Notes on a minibinder for a four-helix bundle copper-binding protein

The surface at issue is one side of a small helical protein, a four-helix bundle copper-binding protein from Pseudomonadota. The binder covers a largely greasy strip of leucines, with an isoleucine and a threonine among them, edged by charged and polar side chains. At one end lies a short turn where a phenylalanine is exposed and the backbone is open to hydrogen bonding. The binder is a minibinder of 70 residues that lays two helices across this surface. Structures and effects alike are computed, not measured: every reported effect rests on an interface score from a structure prediction model. Whether any of these designs really binds is unknown.

Target sequence: MLSHQPHMQDRVLTQCILDCLDCRQTCLETVLYCLNTGGKHAESAQLRLLYDCIDICQTSADFMLFGSEMHAQICTSSAAICERCAQGCDEFADDPRMQACAEMCRRCAASCRHMGMKQAA

Starting binder sequence: SHIDALIDLLKIVADPEEIPNGKFYRKEILDPVLAFMKSEKSKGKGGSKAFKELEKEYEKLKEVYEKDQQ

Backbone model:
Amino acid sequence: MLSHQPHMQDRVLTQCILDCLDCRQTCLETVLYCLNTGGKHAESAQLRLLYDCIDICQTSADFMLFGSEMHAQICTSSAAICERCAQGCDEFADDPRMQACAEMCRRCAASCRHMGMKQAA
Amino acid sequence: SHIDALIDLLKIVADPEEIPNGKFYRKEILDPVLAFMKSEKSKGKGGSKAFKELEKEYEKLKEVYEKDQQ
Repeated sequence: MLSHQPHMQDRVLTQCILDCLDCRQTCLETVLYCLNTGGKHAESAQLRLLYDCIDICQTSADFMLFGSEMHAQICTSSAAICERCAQGCDEFADDPRMQACAEMCRRCAASCRHMGMKQAA
Repeated sequence: SHIDALIDLLKIVADPEEIPNGKFYRKEILDPVLAFMKSEKSKGKGGSKAFKELEKEYEKLKEVYEKDQQ
């Protein structure tokens, strides 16, 4: 923990940036895992969920890092897309790699929802 | 301020005790922060003490990233 507490908005922002980048990285690794595994893992519906999540997480991080005033609106979309990706990964109940991806996507979705809601207030 | 938030972020993402996975996305942080700094300079806002601290932290993280790429 930092001894100097940044402004409340700064902490929410920092956490959301990091969760988006962690989620993006996890989804990139999961795409490779799914392609190597084949079968149901490599079906276009599953891969599309992962690629959508990768793209929106990158975009959200860029908006937040640049200081765009529109970042909360993007984060609202990110929350929905990450939630859908987590649900897709959940379909692989006996696969711990897919379950880890789902968990990361849910964490990212929660952070992005928090960011989007704070802007609306 | 946004500058202060970026300074704090750059410090913690370089530290594996704070952010263990940070090494995997340093470029994804460095590139937009550089764009932000260039934008601020083009508006004449590059002279403040906070901005100069941001530049220092950016260069420190960039050196860590480049060393890992060797």

In the starting model, the binder's first helix places His2 over the target's Leu65, Phe66 and Gly67, with hydrogen bonds from its side chain to the backbone of Leu65 and Gly67. Further along, Ala5 sits against target Asp10, Leu6 against Leu65, and Leu9 against Ile17 and Leu18. The second helix brings Phe24 to target Gln25, Tyr25 to Leu21 and Asp22, Glu28 to Arg24 in a salt bridge, Ile29 to Leu21 and Leu65, and Ala35, Phe36 and Ser39 to Phe66. Each step below makes one or more changes to the best design so far.

Step 1 is Ala5Lys, on the binder's first helix. The alanine is small and rests against target Asp10. Engineered into the best design so far, the change is predicted to loosen binding to the target, so it is not carried forward. In the model, Lys5 leaves Asp10 and lies against Leu13 instead, and no salt bridge with the aspartate appears. A likely reason is size: a long side chain replaces a very small one where the helix sits close to the target.

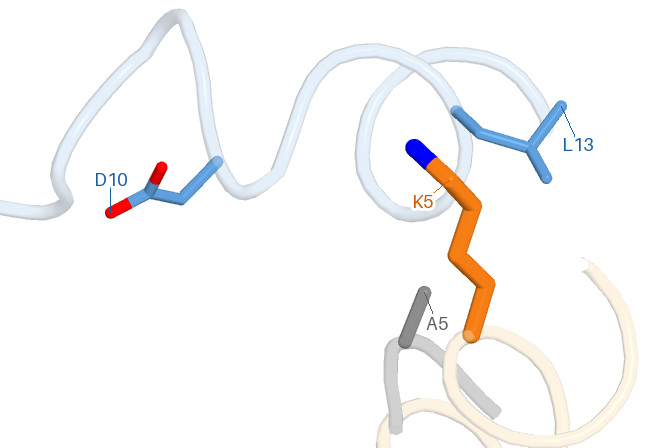
Close-up of Ala5Lys with target residues Asp10 and Leu13, the old side chain in gray, the new one in orange and the target's residues in blue. Each close-up shows one of several predicted models, with close polar atoms joined by dashes; a bond that most other predictions lack is treated as absent in the text.

Step 2 is His2Phe, at the start of the same helix. The histidine touches target Leu65, Phe66 and Gly67 and hydrogen-bonds to the backbone of Leu65 and Gly67. Flagging His2Phe: probably much looser than the best design so far, which stays as it is. Phe2 gains contact with Leu13 and Met64 and keeps the other three neighbors, but the hydrogen bonds are gone. The phenylalanine side chain cannot form them, and the added greasy contact probably does not make up for the loss.

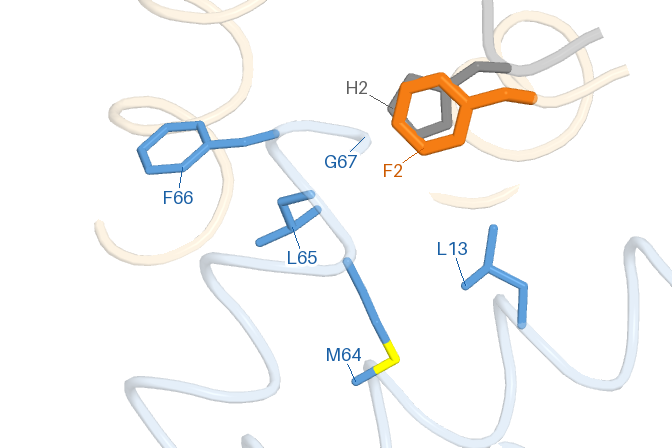
Close-up of His2Phe with target residues Leu13, Met64, Leu65, Phe66 and Gly67.

Step 3 is Ile12Trp, one helix turn or so beyond Leu9. The isoleucine only grazes target Thr14 and Leu18. One would expect the Ile12Trp variant to bind the target about as tightly as the best design so far, and the isoleucine is retained. The tryptophan reaches Pro6 and Thr14 but no longer meets Leu18. Perhaps the new contact of the large aromatic ring simply offsets the one given up.

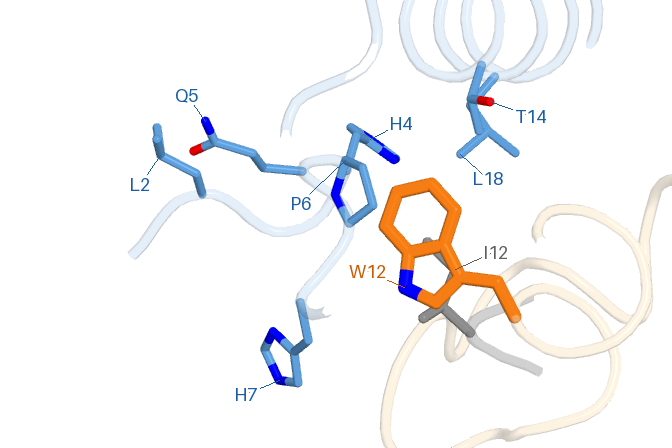
Close-up of Ile12Trp with nearby target residues including Pro6, Thr14 and Leu18.

Step 4 is Ile29Leu, on the second helix, where the isoleucine packs between target Leu21 and Leu65. Judged against the best design so far, Ile29Leu confers diminished predicted binding, and it is dropped. Leu29 still meets Leu65 but loses Leu21, and binder Ile19, in the loop, loses its contact with Leu18. The two side chains are equally greasy and equal in size, so the difference probably lies in shape: isoleucine branches closer to the backbone.

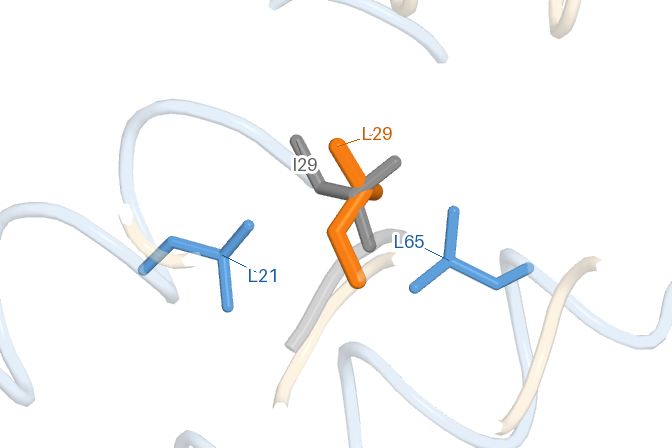
Close-up of Ile29Leu with target residues Leu21 and Leu65.

Step 5 is Asp8Leu, on the first helix. The aspartate has no lasting contact with the target. For the Asp8Leu variant, the predicted strength of binding grows, and this becomes the best design so far. Leu8 now packs against target Thr14. Nearby, the backbone of Ser1 forms a hydrogen bond to Asp10, and the His2 side chain adds one to the backbone of Met64, although binder Asp4 also comes close to Asp10, a pairing of like charges. The gain plausibly comes from trading an unused charge for a greasy side chain that makes contact.

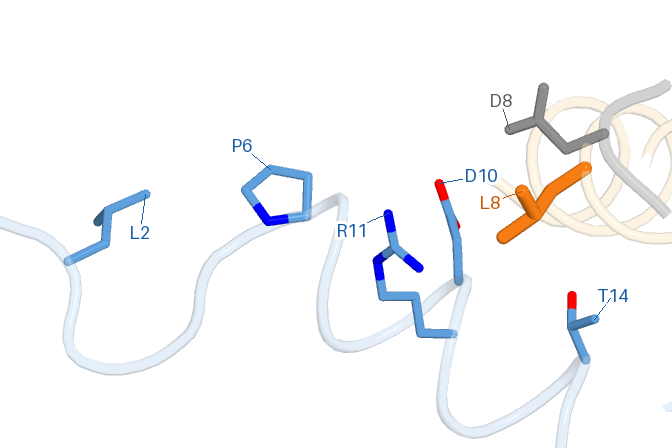
Close-up of Asp8Leu with target residues including Asp10, Arg11 and Thr14.

Step 6 combines His2Ser/Asn21Asp/Phe36Val. His2 now hydrogen-bonds to the backbone of Met64, Leu65 and Gly67 and packs on Phe66 and Gly67; Asn21, on the second helix, lightly brushes target Asp22; Phe36 lies against Phe66. The triple variant's engagement with the target likely fades, and by a large margin, so none of the three changes is kept. The model does not place the variant reliably enough for its new contacts to be read. Losing the histidine and phenylalanine side chains, and setting an aspartate near Asp22, could each contribute, but the trio cannot be untangled.

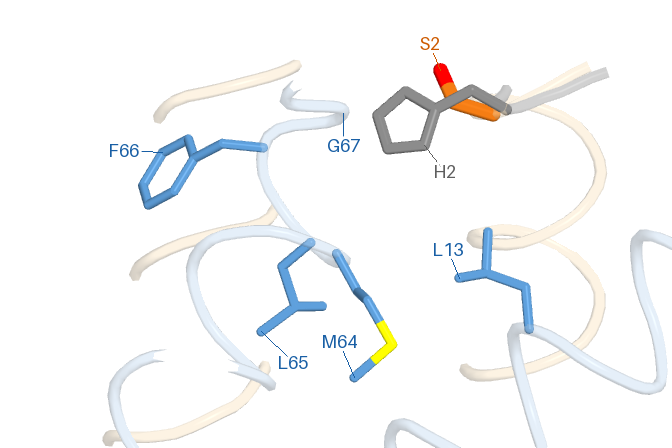
Close-up of His2Ser with target residues Leu13, Met64, Leu65, Phe66 and Gly67.

Step 7 combines Ile19Asn/Pro32Ser/Gly46Ser. Ile19, in the loop between the helices, packs on target Leu18; Pro32, on the second helix, packs on Leu65; Gly46, in a later loop, does not touch the target. Engineered into the best design so far, the three changes together are predicted to tighten binding, and all three are carried forward. Yet Asn19 only skims Leu18, Ser32 keeps the contact with Leu65, Ser46 still touches nothing, and Glu28 loses its packing against Arg24. The contacts do not explain the gain, and it cannot be assigned to any one change.

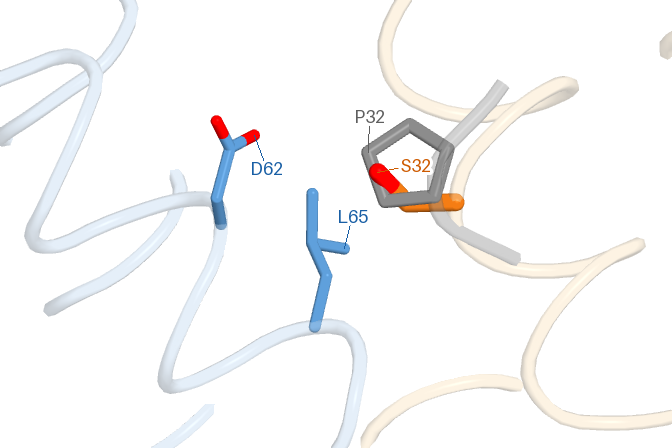
Close-up of Pro32Ser with target residues Asp62 and Leu65.

Step 8 is Lys11Gln, on the first helix, at a position with no steady contact with the target. Flagging Lys11Gln: probably indistinguishable from the best design so far, which keeps its lysine. Gln11 makes no steady contact either. Removing a positive charge appears to matter little here, presumably because the side chain does not engage the target.

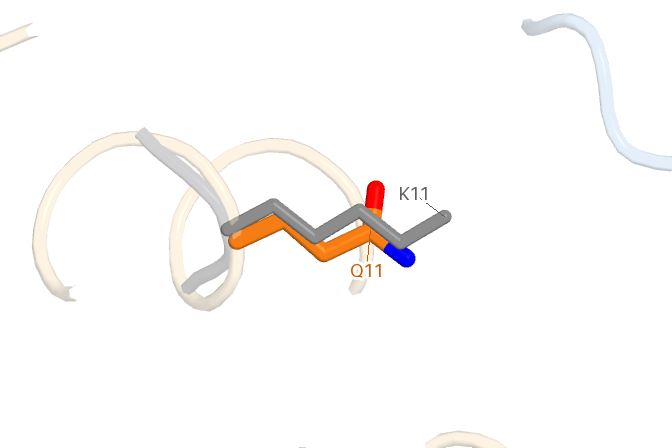
Close-up of Lys11Gln, with no target residue near enough to be drawn.

Step 9 is Phe24Leu, near the start of the second helix, where the phenylalanine packs on target Gln25. One would expect the Phe24Leu variant to bind the target more tightly than the best design so far, and it takes over that role. Leu24 still rests on Gln25. The new contacts are next door: Asn21 hydrogen-bonds to Asp22, and the Tyr25 side chain hydrogen-bonds to the backbone of Leu21 and Asp22. Perhaps the smaller side chain lets these polar neighbors settle closer.

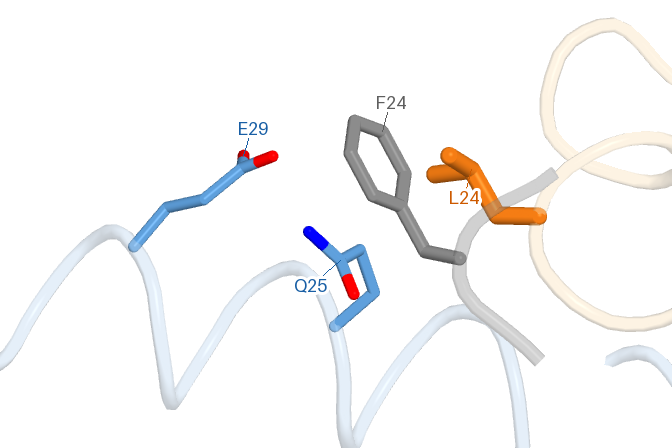
Close-up of Phe24Leu with target residues Gln25 and Glu29.

Step 10 is Phe36Lys, on the second helix, where the phenylalanine packs against target Phe66. Judged against the best design so far, Phe36Lys confers diminished predicted binding, and the phenylalanine stays. Lys36 still lies along Phe66 and even gains a hydrogen bond to its backbone, while binder Asp4 loses its packing on Asp10. A charged, flexible chain is probably a poorer partner for an aromatic ring than another aromatic ring is.

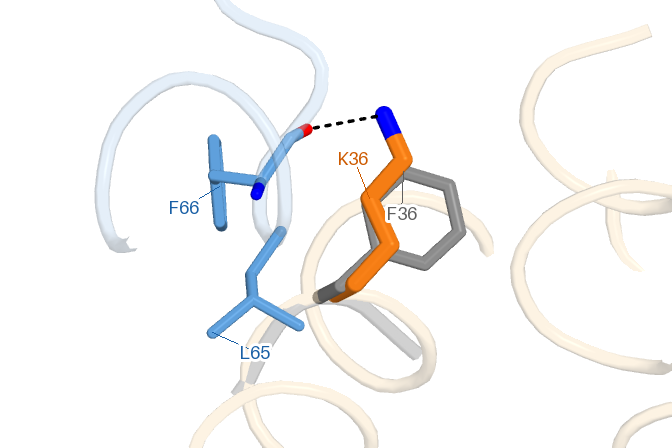
Close-up of Phe36Lys with target residues Leu65 and Phe66.

Step 11 combines Ser1Leu/Leu8Gln/Leu24Ser. The backbone of Ser1 hydrogen-bonds to target Asp10, Leu8 packs on Arg11 and Thr14, and Leu24 packs on Gln25. For this triple variant, the predicted strength of binding shrinks sharply, and the changes are discarded. Leu1 hardly meets Asp10; Gln8 gains a hydrogen bond to Thr14 but loses Arg11; Ser24 makes only slight contact with Gln25. The hydrogen bonds of Asn21 and those of Tyr25 to the target backbone vanish too, though Tyr25 now packs on Leu18. Two greasy side chains are lost at once, which may be the cause, but the shares of the three changes remain unknown.

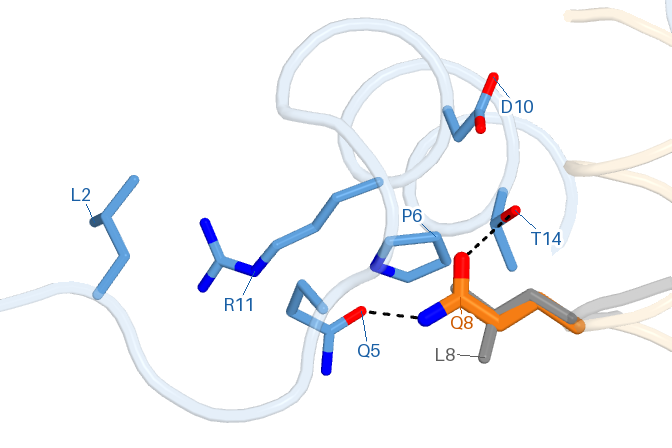
Close-up of Leu8Gln with target residues including Asp10, Arg11 and Thr14.

Step 12 combines His2Tyr/Ile12Glu/Met37Ile. His2 has its hydrogen bonds to the backbone of Met64, Leu65 and Gly67, Ile12 packs on target Leu18, and Met37 has no steady contact. The triple variant's engagement with the target likely fades, and the best design so far is unchanged. Tyr2 packs on Leu13 and Gly67 and holds the hydrogen bonds to Leu65 and Gly67, but not the one to Met64. Glu12 forms a salt bridge with Arg11 and still touches Leu18; Ile37 touches nothing. Leu6 loses Leu65. The new salt bridge evidently does not cover the losses, whichever change causes them.

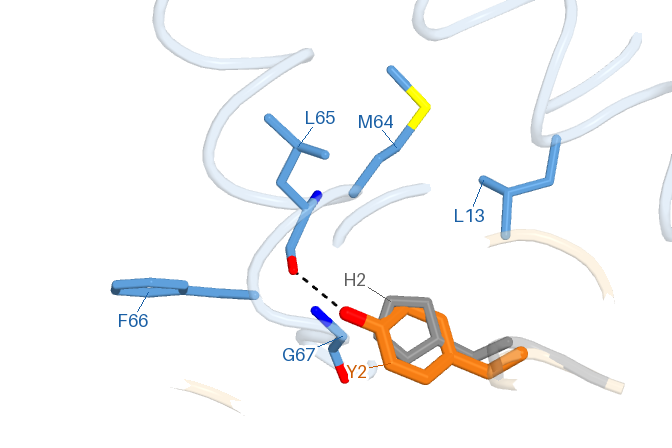
Close-up of His2Tyr with target residues Leu13, Met64, Leu65, Phe66 and Gly67.

Step 13 is Val13Ala, on the first helix, where the valine makes only marginal contact with target Leu18. Engineered into the best design so far, the change is predicted to loosen binding, so the valine remains. Ala13 makes no steady contact, and Ile29, on the other helix, loses its packing on Leu21. The smaller side chain probably leaves less greasy bulk to support this part of the interface.

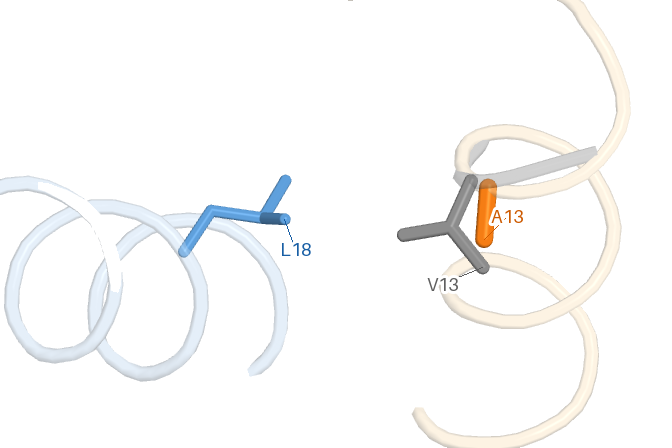
Close-up of Val13Ala with target residue Leu18.

Step 14 is Leu9Phe, in the middle of the greasy strip, where the leucine packs on target Thr14, Ile17 and Leu18. Flagging Leu9Phe: probably much looser than the best design so far, and the leucine stays. Phe9 keeps all three contacts and adds Leu65. Around it, His2 packs on Leu65, Leu8 on Asp10 and Tyr25 on Leu18, while Asp4 moves away from Asp10 and Ala5 loses Leu13. More contacts do not help here; the bulkier ring probably disturbs how the first helix sits.

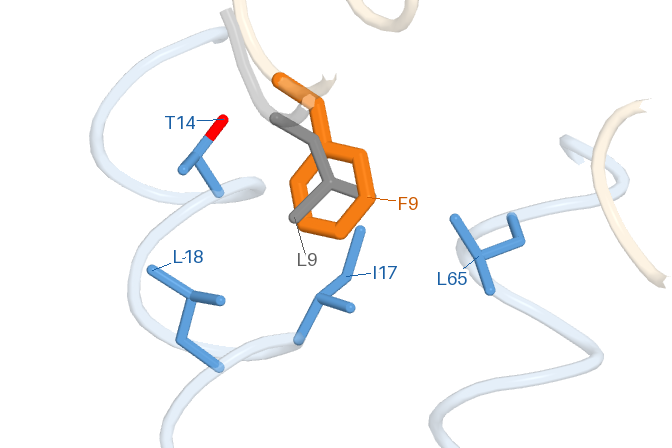
Close-up of Leu9Phe with target residues Thr14, Ile17, Leu18 and Leu65.

Step 15 is Ala35Val, on the second helix, where the alanine packs on target Phe66. One would expect the Ala35Val variant to bind the target just as tightly as the best design so far, and the alanine is retained. Val35 packs on Phe66 as well. The slightly larger greasy side chain seems to be accommodated without adding much.

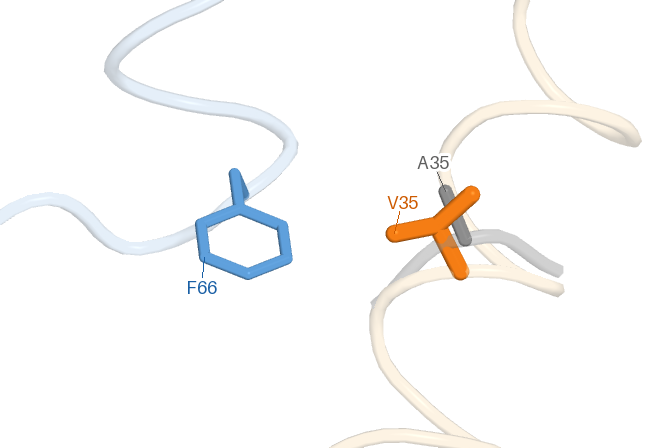
Close-up of Ala35Val with target residue Phe66.

Step 16 is Ala5Leu. The alanine now packs on target Asp10 and Leu13, and its backbone hydrogen-bonds to Thr14. Judged against the best design so far, Ala5Leu confers strongly diminished predicted binding, and it is rejected. Leu5 packs on Asp10, Leu13 and Thr14, but the backbone hydrogen bond is lost. So are the one from His2 to the backbone of Met64, the packing of Asp4 on Asp10 and that of Leu6 on Leu65. The added bulk probably pushes the helix out of its close fit.

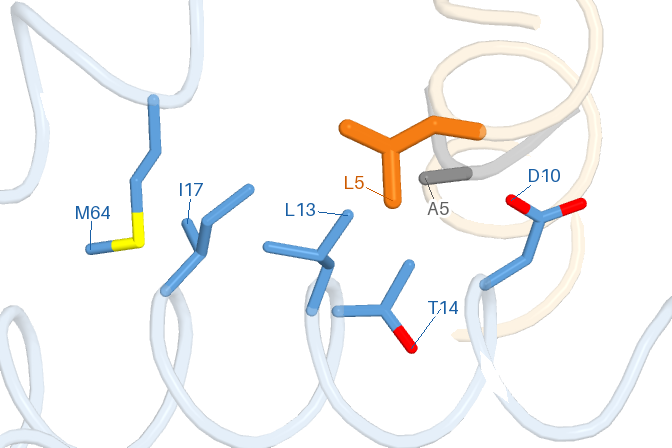
Close-up of Ala5Leu with target residues including Asp10, Leu13 and Thr14.

Step 17 is Ala35Gly, at the position beside target Phe66 on the second helix. For the Ala35Gly variant, the predicted strength of binding persists, and the best design so far keeps its alanine. Gly35 has only faint contact with Phe66. The alanine's small methyl group probably contributes little to binding.

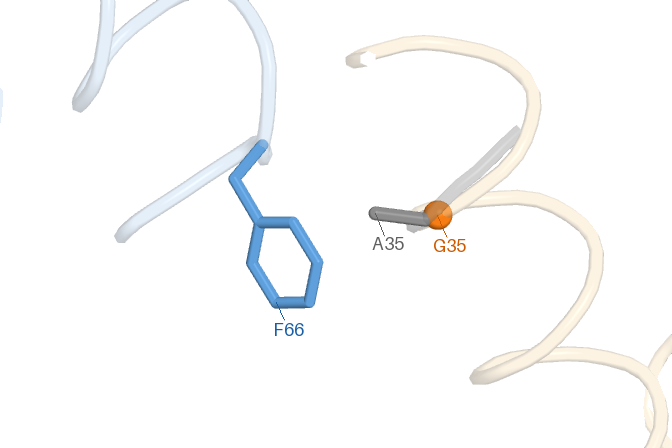
Close-up of Ala35Gly with target residue Phe66.

The overall best is therefore the design from step 9, which carries Asp8Leu, Ile19Asn, Phe24Leu, Pro32Ser and Gly46Ser. Its predicted binding is far stronger than that of the starting design, and its modelled interface is confident.

Final binder sequence: SHIDALILLLKIVADPEENPNGKLYRKEILDSVLAFMKSEKSKGKSGSKAFKELEKEYEKLKEVYEKDQQ

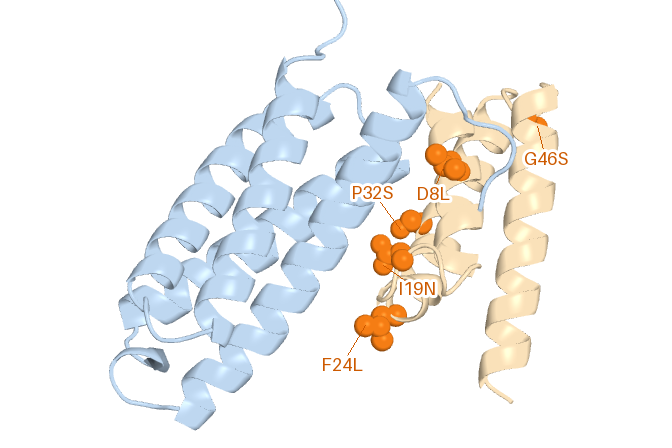
The whole final complex, with the target in pale blue, the binder in pale orange and the side chains that differ from the start as orange spheres.

What this target wants, as far as the predictions show, is a close-fitting first helix with greasy side chains of the right size. Position 5 favors a small residue: both lysine and leucine weaken predicted binding there. Position 9 favors leucine over phenylalanine against Thr14, Ile17 and Leu18, and position 8 favors leucine over aspartate near Thr14. Position 13 favors valine over alanine, even with little direct contact. Position 2 favors a side chain that hydrogen-bonds to the backbone around Leu65 and Gly67. Phenylalanine, tested alone, is predicted to be much worse than histidine there; serine and tyrosine also accompany losses, but only in combinations.

On the second helix, the predictions favor isoleucine at position 29, between Leu21 and Leu65, and an aromatic ring rather than lysine at position 36, facing Phe66. Leucine suits position 24 better than phenylalanine; serine there appears only within a much weaker trio. Tyr25 and Glu28 hold the polar edge through Asp22 and Arg24, though neither is tested by substitution. Positions 11 and 35 tolerate the changes tried, as does position 12 when isoleucine becomes tryptophan. The benefit at positions 19, 32 and 46 belongs to the three changes together. The main things to avoid are extra bulk where the first helix sits close, and trading established hydrogen bonds or well-fitted greasy contacts for a merely larger number of contacts.